The target is a DUF1990 domain-containing protein from Planctomycetia, and the sequence shown may be only one domain of it. The binder is a nanobody, a single antibody domain that makes most of its contacts through three loops, CDR1, CDR2 and CDR3. Every structure here is computed rather than measured, and so is every outcome: the binding effects are plausible, but they remain predictions.

Target sequence: MDNWPDAKIRSTALWYIGKHAISTPEYRYTLVGDAHPEALARAALQPGELVIVSFFLAADGWFLLTTRRVLGAYAGREVAAATLDVRDTWFGDFKTGGRVGLGVMWLRLAGSDEAVLQYETWRASMAPIYYFRYWAIKYPVLDQLAAEPRAAADGGGV

The site is a patch of strands and neighbouring loops. Target residues Trp90, Phe91, Val104, Trp106 and Val116 give it a greasy, aromatic character, while Arg77, Asp88, Asp113 and Glu114 add charge. Ala75 and Gly76 form a small-residue edge.

Starting binder: QVQLQESGGGLVQAGGSLRLSCAASGNIYSFNLMGWYRQAPGKEREFVASILTNGKASYADSVKGRFTISRDNAKNTVYLQMNSLKPEDTAVYYCAVVGRSRRTTRDVNEYWGQGTQVTVSS

Backbone model:
């Protein structure tokens, strides 16, 4: 449970992202501590809800990571989920050999729901990665409900 | 080594139907999202339809009511039933999959087929 006002959540999350990732240099598709107008036009922020990380490539490729929610669109699908409901995150090759590129992340959500979002790889990828890590650290009790034991998850292979 | 095998494209008259199939194989642990995109000459690739593991489907506005996406999770195959085809549907159709190719890593990747031509004559 988080009693913090959105402004405090935002400042603390941005501090954490900057401590463990590249502080807000200009990226191609990613903003930290700011929001793309094109993404804001597609989302309905709640009163007092503030953006922490923003990504915009296209109408079918954007996200806003806020003080409360994960909002975005990819592959003709929209997601609007409380960040507290994200149970696990999976990223692909976020380094892309030191070149800016595009990747996909998979989110496991509460209630056996899921989402896929596109993101900017290389240095910019640290922003969404550490955004979700900040929530996991802030609310460790919720992480005891995390995904299956790693050994058991391998039983469905080839 | 994920392989996507597309089939079902071809030439059809306006008002006709085609059914596209795409079978995903290889060292594949899970497929989380399967779908179809298309690209007409001189245009950018655009979204057509996608479907999650649980069967929830989504469609581009231009194809709603005419196209139906479905999947067979046991065969890791996605289908696109295209009815009431129009000349504007003429494009190369690409199968796309987001999933995990290995059971031992937490990676997730996007895979693309080679494309199949759909041509709708007036």
């Amino acid at each position: 449970m988080d009693n913090w006002p959105d402004a405090k959540i935002r400042s603390t999350a941005l501090w954490y992202i900057g401590k463990h990732a590249i502080s807000t240099p200009e990226y191609r598709y990613t903003l930290v501590g700011d929001a793309h107008p094109e993404a804001l036009a597609r989302a309905a922020l709640q009163p007092g809800e503030l953006v922490i990380v923003s990504f915009f490539l296209a109408a079918d490729g954007w996200f806003l990571l806020t003080t409360r929610r994960v909002l975005g669109a990819y592959a003709g699908r929209e997601v609007a989920a409380a960040t507290l409901d994200v149970r696990d995150t999976w990223f692909g090759d976020f380094k892309t050999g030191g070149r800016v590129g595009l990747g996909v992340m998979w989110l496991r959500l509460a209630g056996s729901d899921e989402a896929v979002l596109q993101y900017e790889t290389w240095r910019a990828s640290m922003a969404p990665i550490y955004y979700f890590r900040y929530w996991a650290i802030k609310y460790p009790v919720l992480d005891q409900l995390a995904a299956e034991p790693r050994a058991a998850a391998d039983g469905g292979g080839v | 080594q994920v392989q996507l095998q597309e089939s079902g494209g071809g030439l059809v008259q306006a008002g006709g139907s085609l059914r596209l199939s795409c079978a995903a194989s290889g060292n594949i642990y899970s497929f989380n999202l399967m779908g179809w995109y298309r690209q007409a000459p001189g245009k950018e690739r655009e979204f057509v339809a996608s479907i999650l593991t649980n069967g929830k489907a989504s469609y581009a506005d231009s194809v709603k009511g005419r196209f139906t996406i479905s999947r067979d999770n046991a065969k890791n195959t996605v289908y696109l039933q295209m009815n009431s085809l129009k000349p504007e549907d003429t494009a190369v159709y690409y199968c796309a999959v987001v999933g995990r190719s290995r059971r031992t890593t937490r990676d997730v990747n996007e895979y693309w087929g080679q494309g199949t031509q759909v041509t709708v004559s007036s």

Numbering runs sequentially along each chain, not by an antibody scheme. In the starting model, CDR1 Leu33 packs against target Val116, CDR2 Leu52 covers Arg77 and Glu114, and CDR3 Val108 nestles among the aromatics. This design is the first "current lead"; each variant below is compared with whichever lead stands at that point.

Take S58N with R106M. In the binder, CDR2 Ser58 hydrogen-bonds to the backbone of target Gly76 and packs on Arg77; CDR3 Arg106 forms a salt bridge with Asp88, lies against Trp90 and sits near the like-charged Arg150. Does this variant lose or gain affinity relative to the current lead? It is predicted to lose affinity, by a large margin, so the lead stays. The model finds no trustworthy placement for it, so there are no new contacts to read. One likely factor is that methionine has no charge to offer Asp88, but the two substitutions can't be separated.

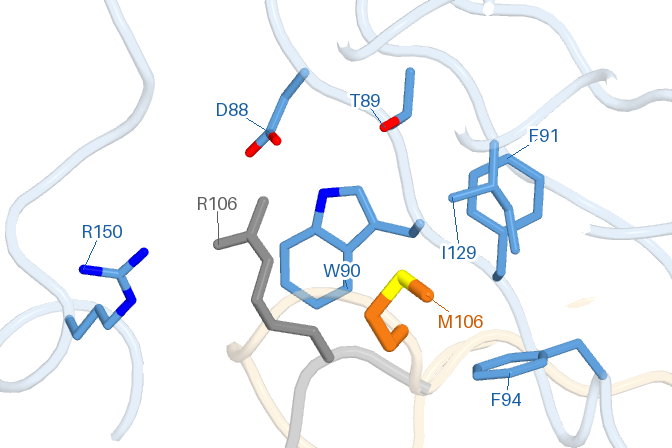
Close-up of R106M, laid onto the earlier design's pose (old side chain gray, new one orange, target residues blue), with target Asp88, Thr89, Trp90, Phe91, Phe94, Ile129 and Arg150. In every panel, a dashed line is a polar contact in that particular model; some don't hold up in repeat predictions, and the text doesn't count them.

Now S58A with G99A. Ser58 has the contacts just described, and CDR3 Gly99 has no steady contact with the target. Does the binder become less sticky? No, the prediction is that it becomes stickier, and this variant becomes the current lead. Ala58 still packs on Arg77 without the serine's hydrogen bond, Ser50 gains a backbone hydrogen bond to Arg77, and Tyr29 lets go of Asp154. A small nonpolar side chain may simply suit this edge, though G99A could share the credit.

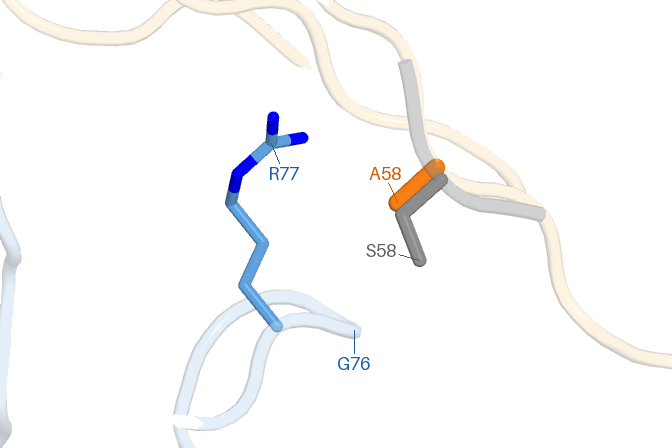
Close-up of S58A, with target Gly76 and Arg77.

What happens to affinity when L52F and N109K are introduced? CDR2 Leu52 packs on target Arg77 and Glu114; CDR3 Asn109 only grazes Gly92, Asp93 and Val104. Predicted affinity falls steeply, and the lead is unchanged. Again the model can't place the variant reliably. Phenylalanine's larger ring may be hard to accommodate, but the lysine arrives at the same time.

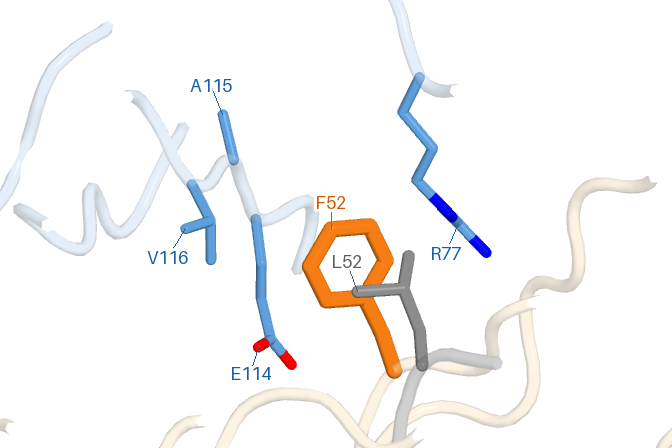
Close-up of L52F, with target Arg77, Glu114, Ala115 and Val116.

Consider N32D with L33I, two neighbours in CDR1. Asn32 packs on target Trp106 and Leu33 on Val116. Does the binder attach better than before? No, about as before, by prediction, so the lead is kept. Both new residues hold their predecessors' contacts. The pose shifts: Phe47, Ser50 and Ala58 gain packing on Asp60, Ala75 and Gly76, while Leu52, Val98 and Arg100 each lose a contact. Isoleucine is as greasy as leucine and similar in size, which probably helps it stand in.

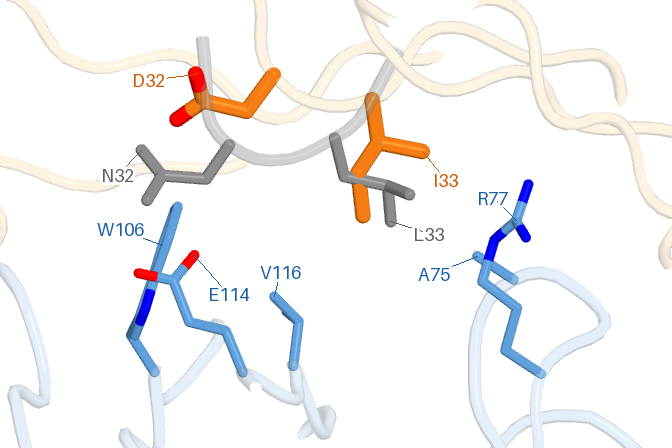
Close-up of L33I and N32D, with target Ala75, Arg77, Trp106, Glu114 and Val116.

What is N32W, paired with K56A, likely to do to binding? Asn32 packs on target Trp106, and CDR2 Lys56 makes a backbone hydrogen bond to Arg77. The pair is likely to diminish binding, strongly, and the lead stands. Trp32 still packs on Trp106, and Ala56 keeps the backbone bond, so the direct contacts look intact. The damage appears nearby: Leu33 swaps Val116 for Ala75, Leu52 leaves Glu114, and Val108 leaves Phe91. The bulky tryptophan may be pushing its neighbours aside.

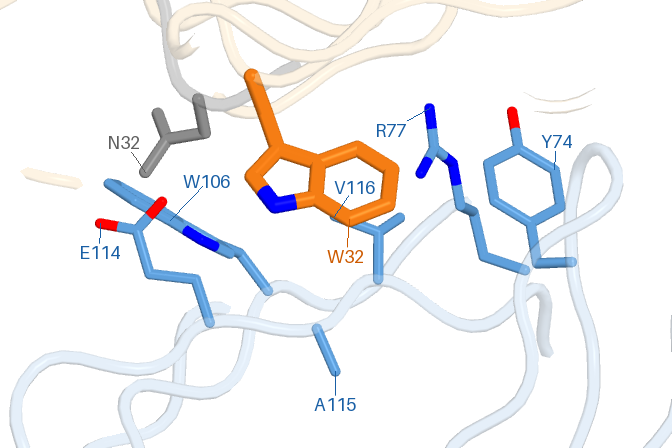
Close-up of N32W, with target Tyr74, Arg77, Trp106, Glu114, Ala115 and Val116.

What is the expected outcome of L52F combined with R106M? Leu52 packs on target Arg77 and Glu114, while Arg106 pairs with Asp88 and lies on Trp90. The variant is likely much impaired relative to the current lead, which remains. Phe52 keeps both old contacts and adds Val116, so more packing alone isn't enough here. Met106 stays on Trp90 but loses the salt bridge, a plausible cost of removing the charge. Val108 also loses Phe91.

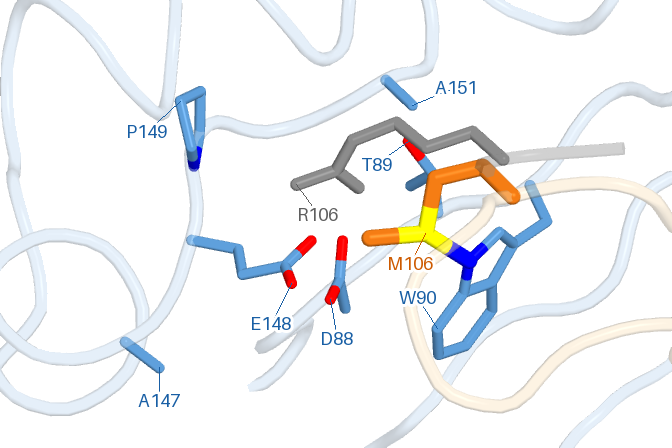
Close-up of R106M, with target Asp88, Thr89, Trp90, Ala147, Glu148, Pro149 and Ala151.

Here is a single substitution, I28D, in CDR1. Ile28 has no steady contact with the target. Does the variant lose or gain affinity? It is predicted to gain affinity, by a large margin, and becomes the current lead. Asp28 doesn't touch the target steadily either. The changes are elsewhere: Asn32 now hydrogen-bonds to target Glu114, and Arg106 gains a backbone-to-backbone bond with Gly92, while Val108 gives up Trp106. How residue 28 brings this about, the contacts don't say.

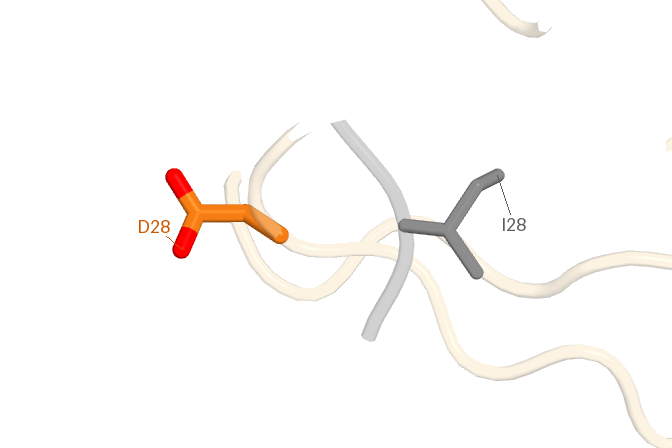
Close-up of I28D, with the old binder laid onto the new pose; no target residue is close enough to be drawn.

With L33A, alone, does the binder become less sticky? Leu33 packs on target Val116. Yes, it is predicted to be much less sticky, and the lead holds. Ala33 hardly reaches Val116. Its side chain is probably too short to fill the space leucine occupies.

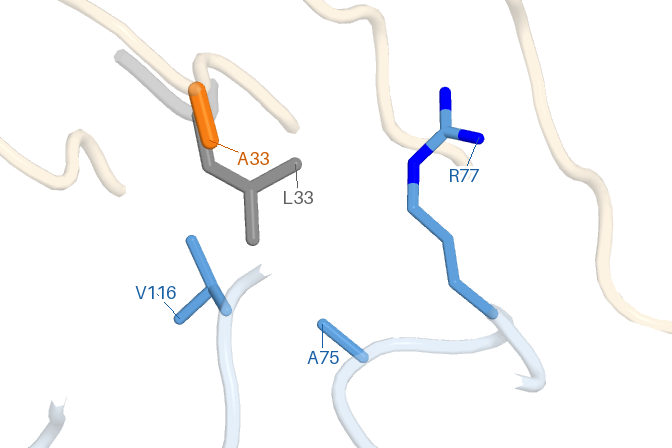
Close-up of L33A, with target Ala75, Arg77 and Val116.

What happens to affinity with L52I and S101Y? Leu52 packs on target Arg77 and Glu114; CDR3 Ser101 makes only slight contact with Trp90. Predicted affinity holds steady, so the lead is retained. Ile52 keeps both contacts, and Tyr101 touches Trp90 no more firmly than serine did. Tyr37 gains packing on Ala75, and Asn54 a hydrogen bond to the backbone of Ser112. Leucine and isoleucine are close in size and greasiness, which fits the small effect.

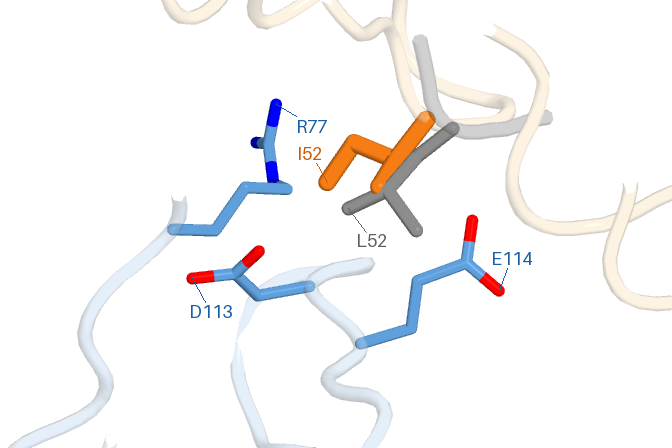
Close-up of L52I, with target Arg77, Asp113 and Glu114.

After R100W and N109V, both in CDR3, does the binder attach better? Arg100 packs on target Trp90 and Trp106; Asn109 skims Val104. No, it is expected to attach far less well, and the lead is kept. Trp100 holds both tryptophans, but Val109 loses its light touch. Leu33, Ala58 and Val108 pick up packing, yet Arg106 loses its salt bridge with Asp88, Thr53 its hydrogen bond to Glu114, and Leu52 its packing there. Those lost polar links may outweigh the added packing.

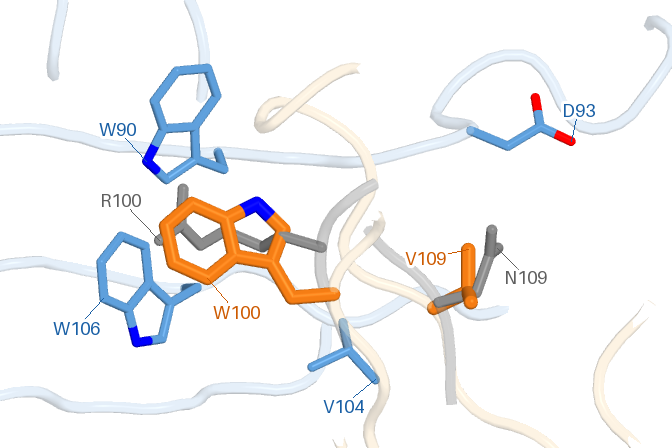
Close-up of R100W and N109V, with target Trp90, Asp93, Val104 and Trp106.

What is L33R, with N54T, likely to do to binding? Leu33 packs on target Val116, and CDR2 Asn54 lightly touches Asp113 and Glu114. The pair is likely to diminish binding severely; the lead stands. No dependable pose emerges. Arginine brings charge to a greasy contact, a probable handicap, though N54T may contribute.

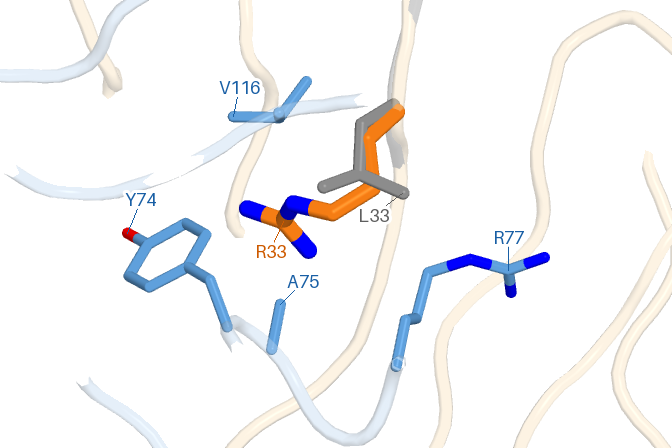
Close-up of L33R, laid onto the earlier design's pose, with target Tyr74, Ala75, Arg77 and Val116.

What should we expect of N32F by itself? In the current lead, Asn32 packs on target Trp106 and hydrogen-bonds to Glu114. The variant is likely far worse than the lead, which stays. Phe32 still packs on Trp106, but its side chain can't hydrogen-bond, and the link to Glu114 goes. Thr53 also loses its bond to Glu114, Arg100 leaves Trp106 and Val108 leaves Phe91; new packing by Thr105 on Trp90 and Val108 on Trp106 doesn't appear to compensate.

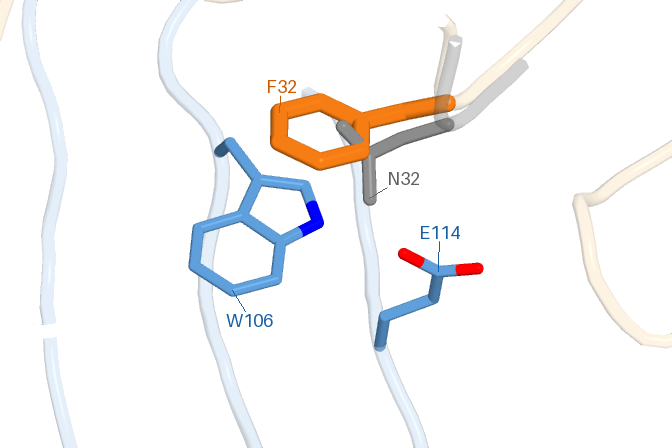
Close-up of N32F, with target Trp106 and Glu114.

Does A58N with D107P lose or gain affinity? Ala58 packs on target Arg77, and CDR3 Asp107 brushes Trp90 and Gly92. The variant is predicted to lose a great deal of affinity, leaving the lead in place. The model offers no credible pose. Asparagine is larger and more polar than alanine, which may not suit this edge, but proline's rigidity could equally be to blame.

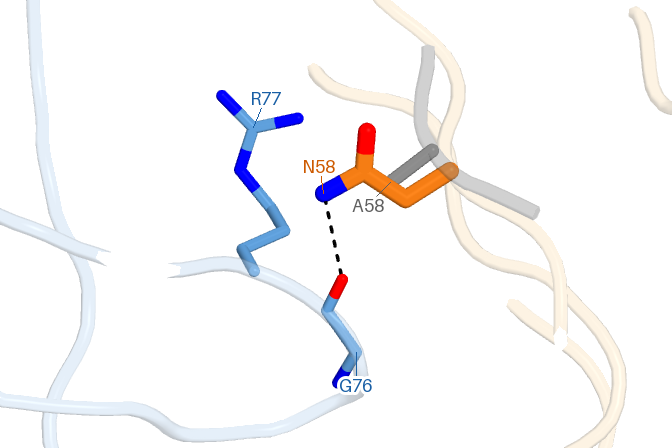
Close-up of A58N, with target Gly76 and Arg77.

With N32R and S101T, does the binder become less sticky? Asn32 packs on target Trp106 and hydrogen-bonds to Glu114; Ser101 barely meets Trp90. No, it is predicted to be equally sticky, and the lead is unchanged. Arg32 keeps Trp106 and forms a salt bridge with Glu114, as opposite charges can, while Thr101 changes little. Arg102 gains Trp90, but Thr53 loses Glu114 and Arg106 loses its backbone bond with Gly92, so gains and losses may roughly cancel.

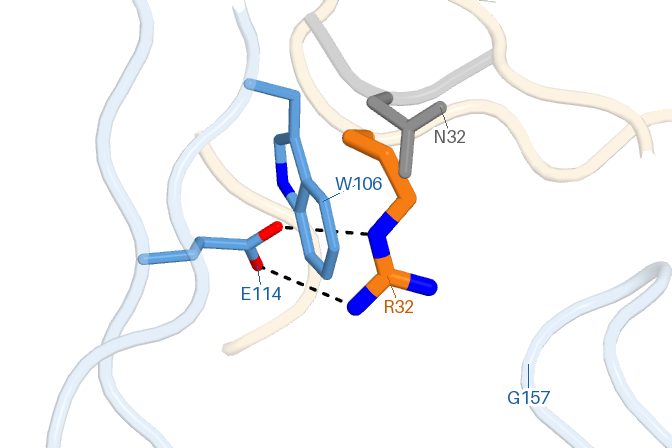
Close-up of N32R, with target Trp106, Glu114 and Gly157.

What happens to affinity with L33D and K56Q? Leu33 packs on target Val116; Lys56 has its backbone bond to Arg77 and a salt bridge with Asp113. Predicted affinity falls sharply, and the lead remains. Asp33 packs on Tyr74 and forms a salt bridge with Arg77, while Gln56 scarcely touches Arg77. The pose shifts, Val98 and Ala58 find new packing, and Asn32, Leu52 and Thr53 all lose Glu114. The new charge pair seemingly can't repay the lost greasy contact and the lost Lys56 salt bridge.

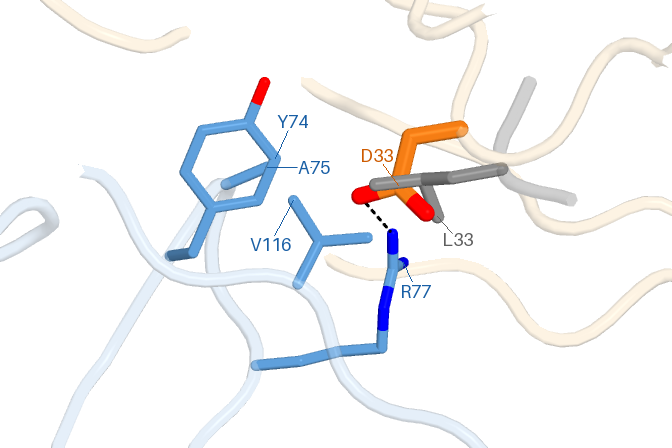
Close-up of L33D, with target Tyr74, Ala75, Arg77 and Val116.

After S50T and N109Q, does the binder attach better? CDR2 Ser50 hydrogen-bonds to the backbone of target Ala75, and Asn109 touches Val104 lightly. No, about as before, by prediction, so the lead is not replaced. Thr50 keeps that bond, packs on Ala75 and adds a backbone bond to Arg77; Gln109 behaves like asparagine. Threonine retains serine's hydroxyl, which probably explains the tolerance, while the extra contacts bring no visible benefit.

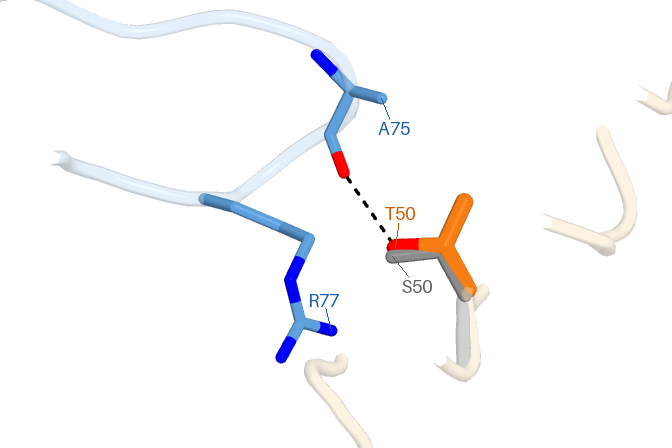
Close-up of S50T, with target Ala75 and Arg77.

The overall best is therefore the lead that carries S58A, G99A and I28D, predicted to bind far better than the starting design.

Final binder: QVQLQESGGGLVQAGGSLRLSCAASGNDYSFNLMGWYRQAPGKEREFVASILTNGKAAYADSVKGRFTISRDNAKNTVYLQMNSLKPEDTAVYYCAVVARSRRTTRDVNEYWGQGTQVTVSS

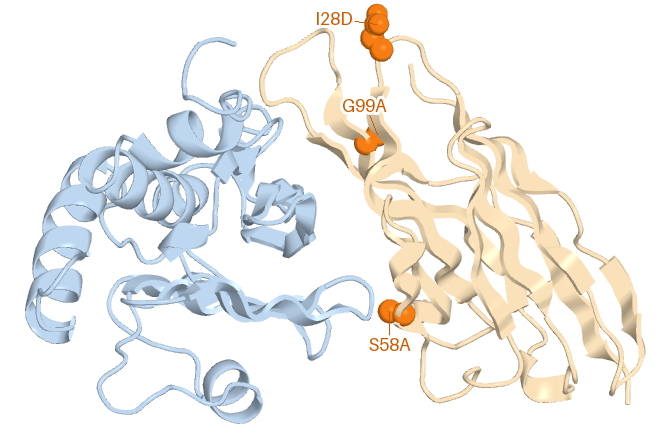
The whole final complex, target pale blue and binder pale orange, with the side chains that differ from the start shown as orange spheres.

What does this target want from a binder? The predictions favor a medium-sized, branched greasy residue at binder position 33, against Val116: leucine or isoleucine serves, alanine is too little, and the charged variants fare badly. Position 52 looks similar, with leucine or isoleucine suiting Arg77 and Glu114, and phenylalanine failing in both pairs that contain it. Position 32 favors a polar side chain beside Trp106 and Glu114; asparagine, aspartate and arginine all pass, whereas phenylalanine fails alone and tryptophan fails in a pair.

At position 58, small alanine is favored over asparagine, and a hydroxyl at position 50 suits the backbone of Ala75. Keeping Arg106 opposite Asp88 and Lys56 near Asp113 looks prudent, as does keeping Arg100 on the tryptophans, though every change there came with a partner. Aspartate at position 28 is the clearest single gain, and a reminder that a residue can matter without touching the target. Above all, avoid trading a fitted side chain for a bulkier one just to add packing: several variants here keep their contacts, or gain some, and are still predicted to bind worse.